# Changing a minibinder against the McjB C-terminal domain

Our target was a Hyphomicrobiales protein containing the C-terminal domain of McjB, a microcin J25-processing protein. The site spanned a largely hydrophobic patch of helices and strands, an exposed strand edge and the surrounding loops.

The target sequence: MPPEAADAPAPQALDRLVFRLRLWLSARTLPARIAGRSFSGILVQASSAQPDTWPRFPVPYIAKRVGRVARWPILMRNNRCLRTGLVGFAALRRCGYDPKLHFSVDPKSVGKPRLSAHCWVTLDGVEVINASIPGQVQIHVHAAPALDHHDPRGARA

The 67-residue starting binder: MKKLLKRFKKFAKKNKEDPSEIFIAFFIYASISGIGNDDDDDTLTFDVDDKEFQKFFKELLEYLMKQ

The two are predicted to dock like this:
Amino acid sequence: MPPEAADAPAPQALDRLVFRLRLWLSARTLPARIAGRSFSGILVQASSAQPDTWPRFPVPYIAKRVGRVARWPILMRNNRCLRTGLVGFAALRRCGYDPKLHFSVDPKSVGKPRLSAHCWVTLDGVEVINASIPGQVQIHVHAAPALDHHDPRGARA
Amino acid sequence: MKKLLKRFKKFAKKNKEDPSEIFIAFFIYASISGIGNDDDDDTLTFDVDDKEFQKFFKELLEYLMKQ
Repeated sequence: MPPEAADAPAPQALDRLVFRLRLWLSARTLPARIAGRSFSGILVQASSAQPDTWPRFPVPYIAKRVGRVARWPILMRNNRCLRTGLVGFAALRRCGYDPKLHFSVDPKSVGKPRLSAHCWVTLDGVEVINASIPGQVQIHVHAAPALDHHDPRGARA
Repeated sequence: MKKLLKRFKKFAKKNKEDPSEIFIAFFIYASISGIGNDDDDDTLTFDVDDKEFQKFFKELLEYLMKQ
């Protein structure tokens, strides 16, 4: 074996390691990034991600790693589906996908001491992270701003 | 936790016309602030023992459903 091959991980393997570390940091720092901030626009801030800044991994791989990060014992243990949804939406956006983040509530739980809700992520209408729960009312669908393909029309000013 | 709920009530009153944003802001802040429940990994569950909040969320959903 050449020493260079033995000393360096394959580029795809290094990319996967970096991805896993970045994903863990994204999930671990999420509470700190929004603590003490305004309630207005908090979803945008909690889900924010610069698009196309990470390698374009396959969607099933991204979903798998997001699920594993969300289950890590030393992270926030509460409401893992929210963390999975927020982190997953951001990760997909960073990898160059255009996901949507969905929220629903159990209407029978609203107005009672235990409020139950859910969130999941779709890509082109397909549920890729979490899954919708039948019988809940969808209250919101969040998407990042679409990439602008401004047609430079010869329109007059 | 009671301090957070007080701040949230003020925000909600200012933004009554956007019921989805109010729900989402609550889910995110409550989860991060430890109000969330860890009994169910597959759902967002929040124990809200403030009856005023319970009534407020019911009215908010009713408003949203009329849209």

Every structure and every verdict on binding here came from computation, not measurement.

The binder laid its second helix across the patch, flanked by its first and third helices, and paired a short strand with target residues 113 to 117. A script chose the changes, and each design was compared with the baseline, the best design up to that point.

## 1. L44M+T45V

The L44M+T45V variant's engagement with the target was predicted to intensify. In the binder's strand, M44 kept leucine's backbone pairing with target A117 and its contacts with C81, L82 and H118, trading N79 for C119. V45 still lay against target R114, though a backbone hydrogen bond to N79 disappeared. Methionine's flexibility may have suited the pocket, and valine favors strands, but neither was tested alone. Both were carried forward.

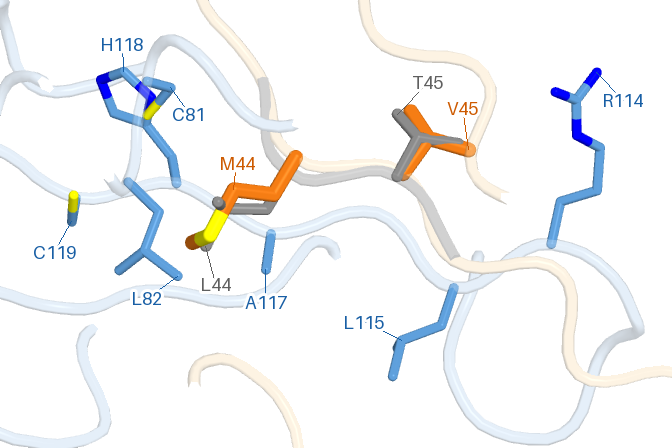
L44M+T45V near target C81, L82, R114 and C119, with old side chains gray, new ones orange and target residues blue. Only one of the repeated predictions is pictured each time, with dashes for its possible hydrogen bonds; the text goes by what most predictions agree on, which may be fewer bonds.

## 2. R7F+F27D

Next came R7F+F27D, predicted to be a far looser binder than the baseline, with no reliable placement on the target. Binder R7 had touched target F39, while F27, in the second helix, had rested on V105, A117 and I139. Burying a charge among those nonpolar residues was the likelier problem.

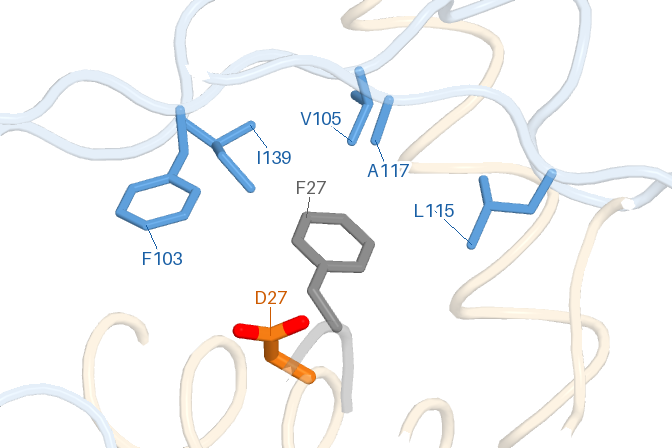
F27D, overlaid on the earlier pose, with target F103, V105, A117 and I139.

## 3. F26R+D40F+F46R

On this prediction, F26R+D40F+F46R would make binding much weaker, and no convincing complex emerged. Binder F26 and F46 had both covered target L115, whereas D40 had no steady partner. Arginines probably made poor neighbors for that leucine.

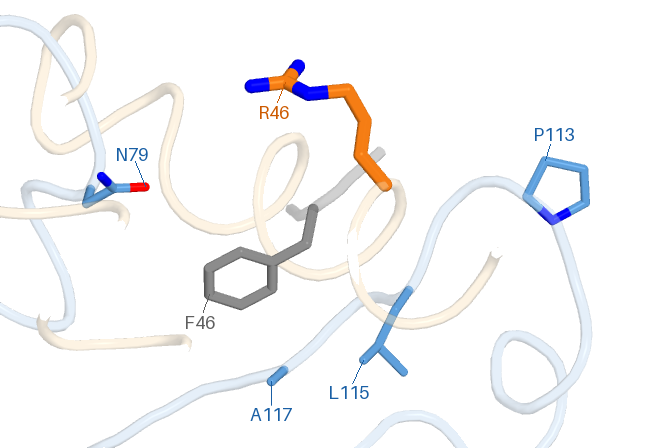
F46R, overlaid on the earlier pose, with target N79, P113, L115 and A117.

## 4. R7Y+D39R+M65L

Our calculations indicated that R7Y+D39R+M65L was roughly neutral toward complex formation. Binder Y7 still met target F39, but R39 lost aspartate's hydrogen bond to the target's R80 backbone, and L65 only grazed V137. Those weakened contacts seemed dispensable, unless the tyrosine compensated. The baseline stayed.

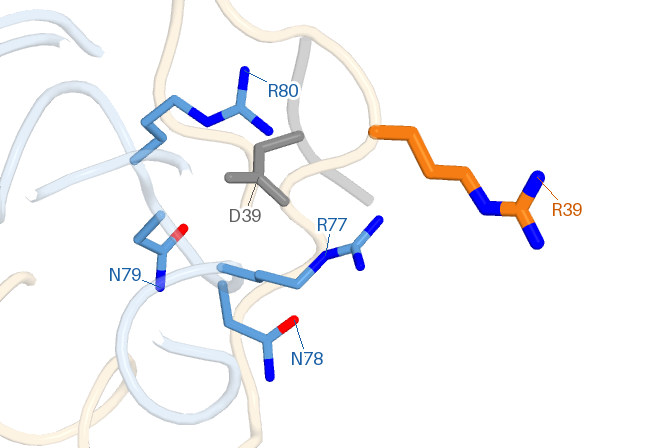
D39R beside target R77, N78, N79 and R80.

## 5. F11Y

Introducing F11Y left the predicted affinity essentially unchanged. Either ring, projecting from the binder's first helix, lay against target F39 and S40, and the added hydroxyl apparently contributed little. We kept phenylalanine.

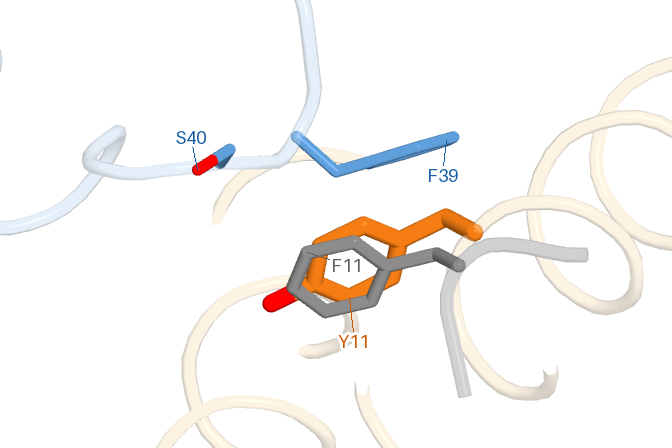
F11Y beside target F39 and S40.

## 6. Y29F+S33N+Q54R

If I had to sum up the prediction for Y29F+S33N+Q54R in a word, it'd be better. Binder F29 kept target F39 but let go of I42, and position 33 had no steady partner either way. In the third helix, R54 lay along target G111, K112 and P113, as glutamine had. Elsewhere, binder F27 gained target F103, hinting that the second helix had settled differently. No single change could claim the credit, and all three entered the baseline.

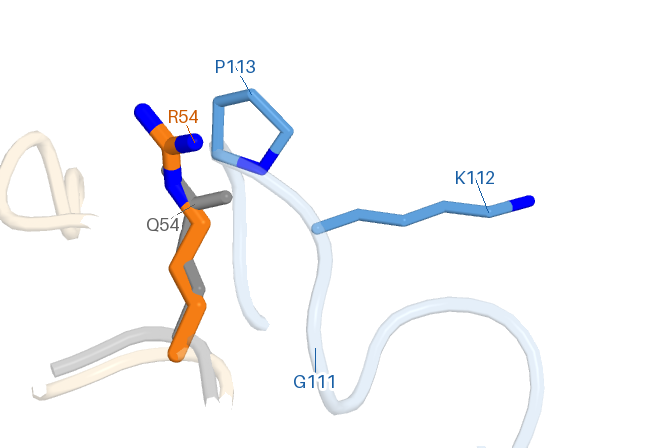
Q54R beside target G111, K112 and P113.

## 7. R7I+I24W+V48Y

With R7I+I24W+V48Y, modelled engagement faded sharply, leaving no trustworthy binding mode. Binder I24 had nestled among target L43, F103 and H140, where tryptophan was plausibly too bulky. But the other changes also touched the interface: R7 had met target F39, and V48 had paired with the backbone of P113.

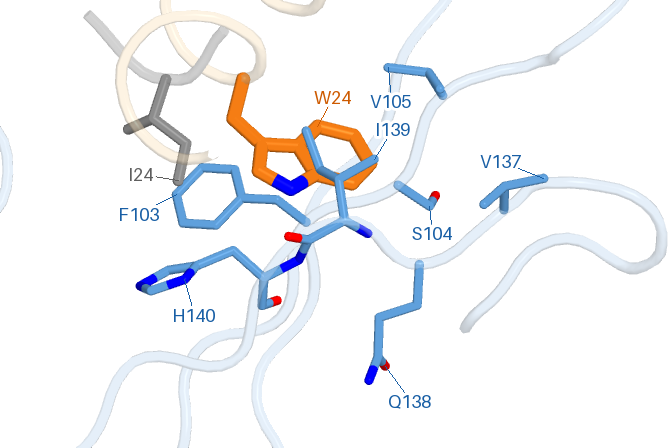
I24W, overlaid on the earlier pose, with target F103, V105, I139 and H140.

## 8. F23M+F26R+D41Y

We then evaluated F23M+F26R+D41Y, which was predicted to bind far more loosely and could not be placed with confidence. Binder F23 had covered target V105 and I139, F26 had covered L115, and D41 had only brushed R80 and C81. F26R was shared with design 3, which made the loss of nonpolar cover on L115 a suspect, though an unproven one.

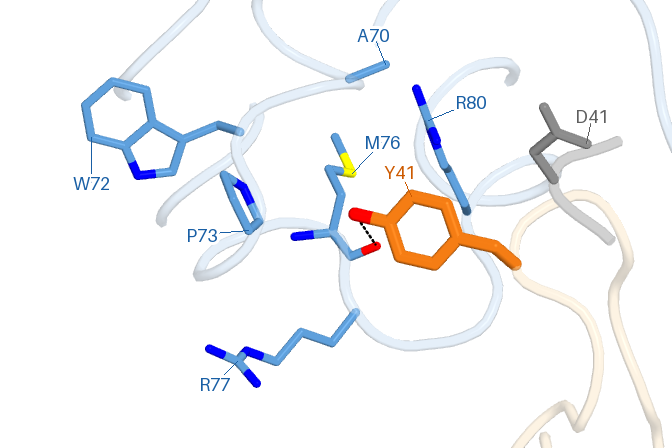
D41Y with target W72, M76, R77 and R80.

## 9. D38E

D38E would, by this prediction, make binding no different. The binder's loop aspartate had skimmed target R114, and the longer glutamate skimmed N78 instead. Neither seemed to hold much, and the baseline stood.

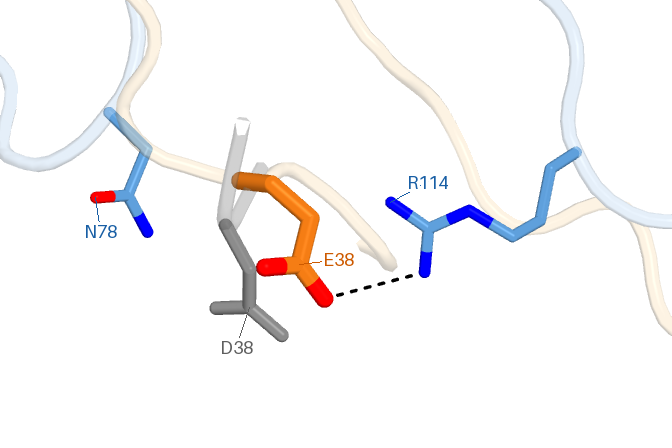
D38E near target N78 and R114.

## 10. L61F

The calculations found L61F about neutral toward complex formation. From the binder's third helix, leucine had touched target P107 and V110, and phenylalanine also reached V105 and V137. The wider nonpolar contact brought no evident benefit, so leucine stayed.

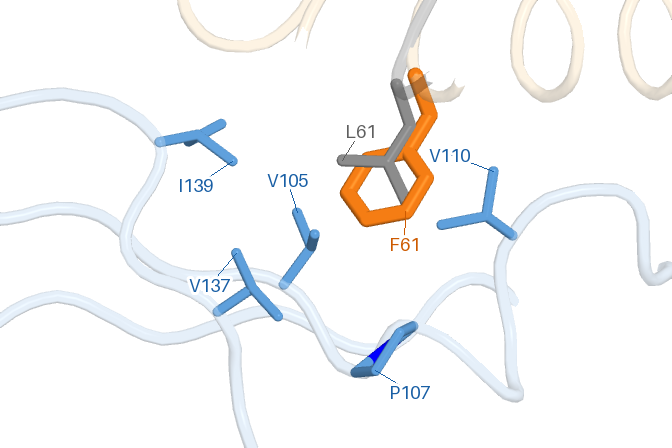
L61F among target V105, P107, V110 and V137.

## 11. I22V

Introducing I22V increased the predicted affinity. Neither residue at this second-helix position made steady contact with the target, so the contacts offered no explanation. Removing a methyl group may have altered the binder's own packing. V22 joined the baseline.

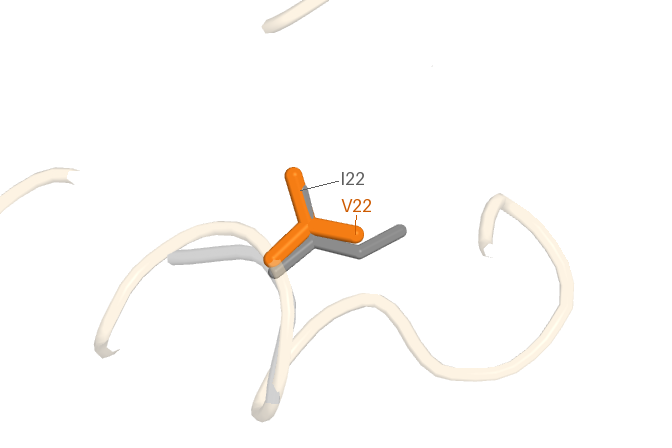
I22V, with no target residue close enough to be drawn.

## 12. I24V+L61F

In a word, the prediction for I24V+L61F was neutral. Binder V24 retained target L43, F103 and H140, while F61 again spread onto V105 and V137. Since L61F had been neutral alone, position 24 appeared to tolerate a smaller branched side chain. Neither change was kept.

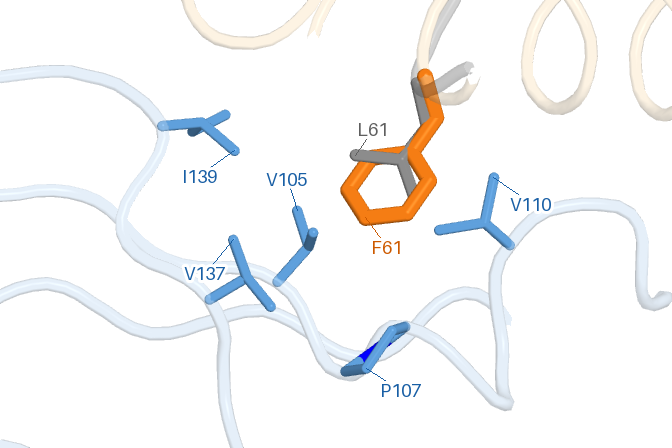
L61F with target V105, P107, V110, V137 and I139.

## 13. I24V+F29M+G36A

The I24V+F29M+G36A variant's predicted engagement faded. Binder V24 held its usual partners, M29 touched target I42 as well as F39, and A36, in the loop, brushed N79. Despite the added contacts, losing an aromatic ring against target F39 may have been costly. The baseline remained.

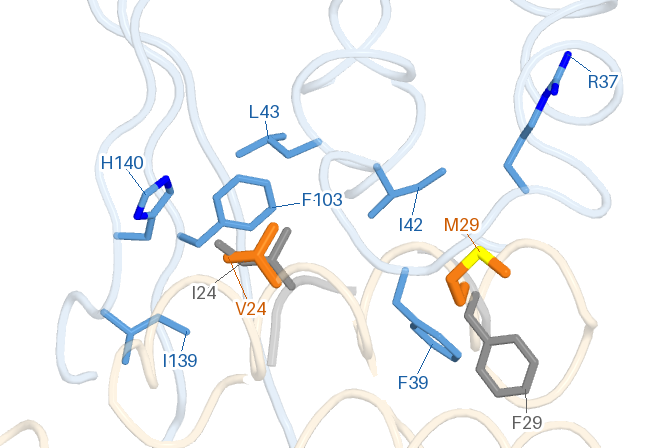
I24V+F29M with target F39, I42, L43, F103 and H140.

## 14. G36A

Taken alone, G36A was predicted to bind about as tightly as the baseline. Glycine had lacked a steady partner, while alanine's backbone formed a hydrogen bond with target N78. It was not adopted, but it pointed suspicion in design 13 toward F29M, or toward the combination.

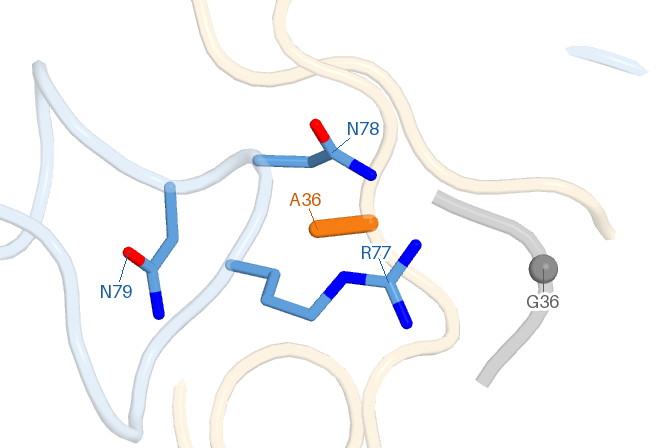
G36A, with the old binder overlaid on the new pose, near target R77, N78 and N79.

## 15. N37E

On this prediction, N37E would leave binding about the same. The binder's asparagine had grazed target N78 and N79, whereas glutamate gained a salt bridge to R114 and a backbone hydrogen bond to N79. Such bonds compete with water and can restrain a loop, which perhaps cancelled their value. We kept asparagine.

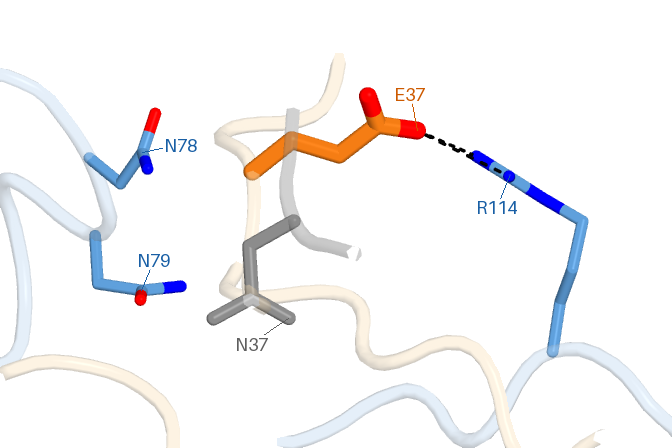
N37E near target N78, N79 and R114.

## 16. I32M

Our calculations indicated that I32M neither favored nor disfavored the complex appreciably. Late in the binder's second helix, methionine kept target I34 and exchanged M76 for A35. One nonpolar side chain seemed as serviceable as the other, and isoleucine stayed.

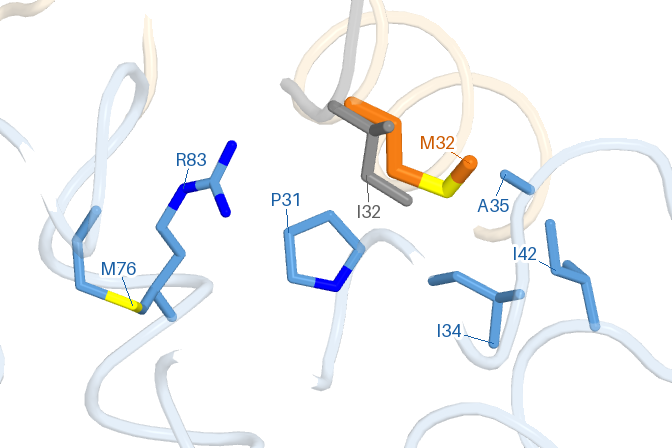
I32M near target P31, I34, A35 and M76.

## 17. F11H+I32S+R54K

Introducing F11H+I32S+R54K greatly decreased the predicted affinity. Binder H11 kept target F39 but lost S40, S32 kept I34 but lost M76, and binder E21 gave up its hydrogen bond to the target's G41 backbone. K54 retained arginine's partners, so the likelier cause was putting smaller, polar residues at positions 11 and 32. The baseline held.

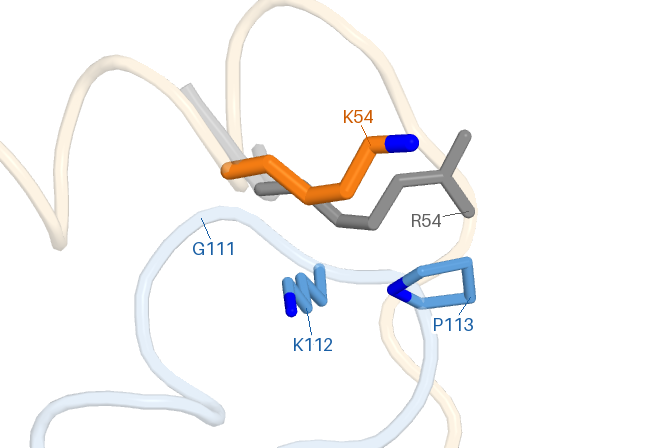
R54K beside target G111, K112 and P113.

## 18. R7E+F26E+V48I

For R7E+F26E+V48I, the computed verdict was much worse, with no dependable docked structure. Binder R7 had only just reached target F39, and V48 had bonded to P113 through its backbone, which isoleucine could also have done. That left suspicion on F26E, again a charge replacing the ring on target L115.

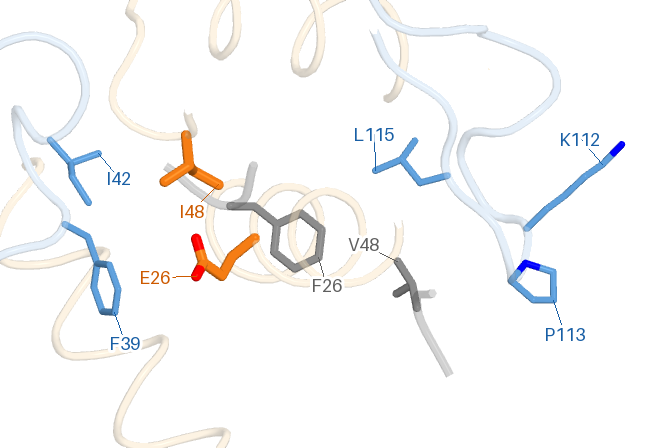
F26E+V48I, overlaid on the earlier pose, with target F39, I42, P113 and L115.

## What the target asked of a binder

The best design was design 11, which carried I22V+Y29F+S33N+L44M+T45V+Q54R. It had a confidently modelled interface and was predicted to bind far better than the start.

Its sequence: MKKLLKRFKKFAKKNKEDPSEVFIAFFIFASINGIGNDDDDDTMVFDVDDKEFRKFFKELLEYLMKQ

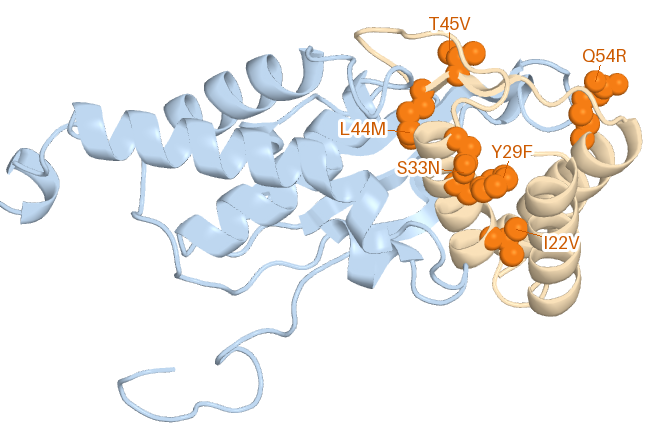
The whole final complex, with the target pale blue, the binder pale orange and side chains that differ from the start as orange spheres.

The predictions favored a nonpolar face on the binder's second helix: F23 and F27 over the target's F103, V105 and I139 patch, F26 on L115, isoleucine or valine at 24, and isoleucine or methionine at 32. Target F39 was best met by aromatic rings, with phenylalanine or tyrosine at binder position 11 and phenylalanine at 29. The favored designs also kept binder positions 44, 46 and 48 paired with the target's strand edge, with M44 reaching toward C81 and L82 and with V45 beside R114. V22, away from the target, helped for reasons the contacts did not reveal.

The predictions argued against charges at binder positions 26, 27 and 46, tryptophan at 24, and small polar residues at 11 and 32, although each was tried only alongside other changes. Extra polar bonds from the loop at 36 and 37, or a larger side chain at 61, added contacts without improving predicted binding.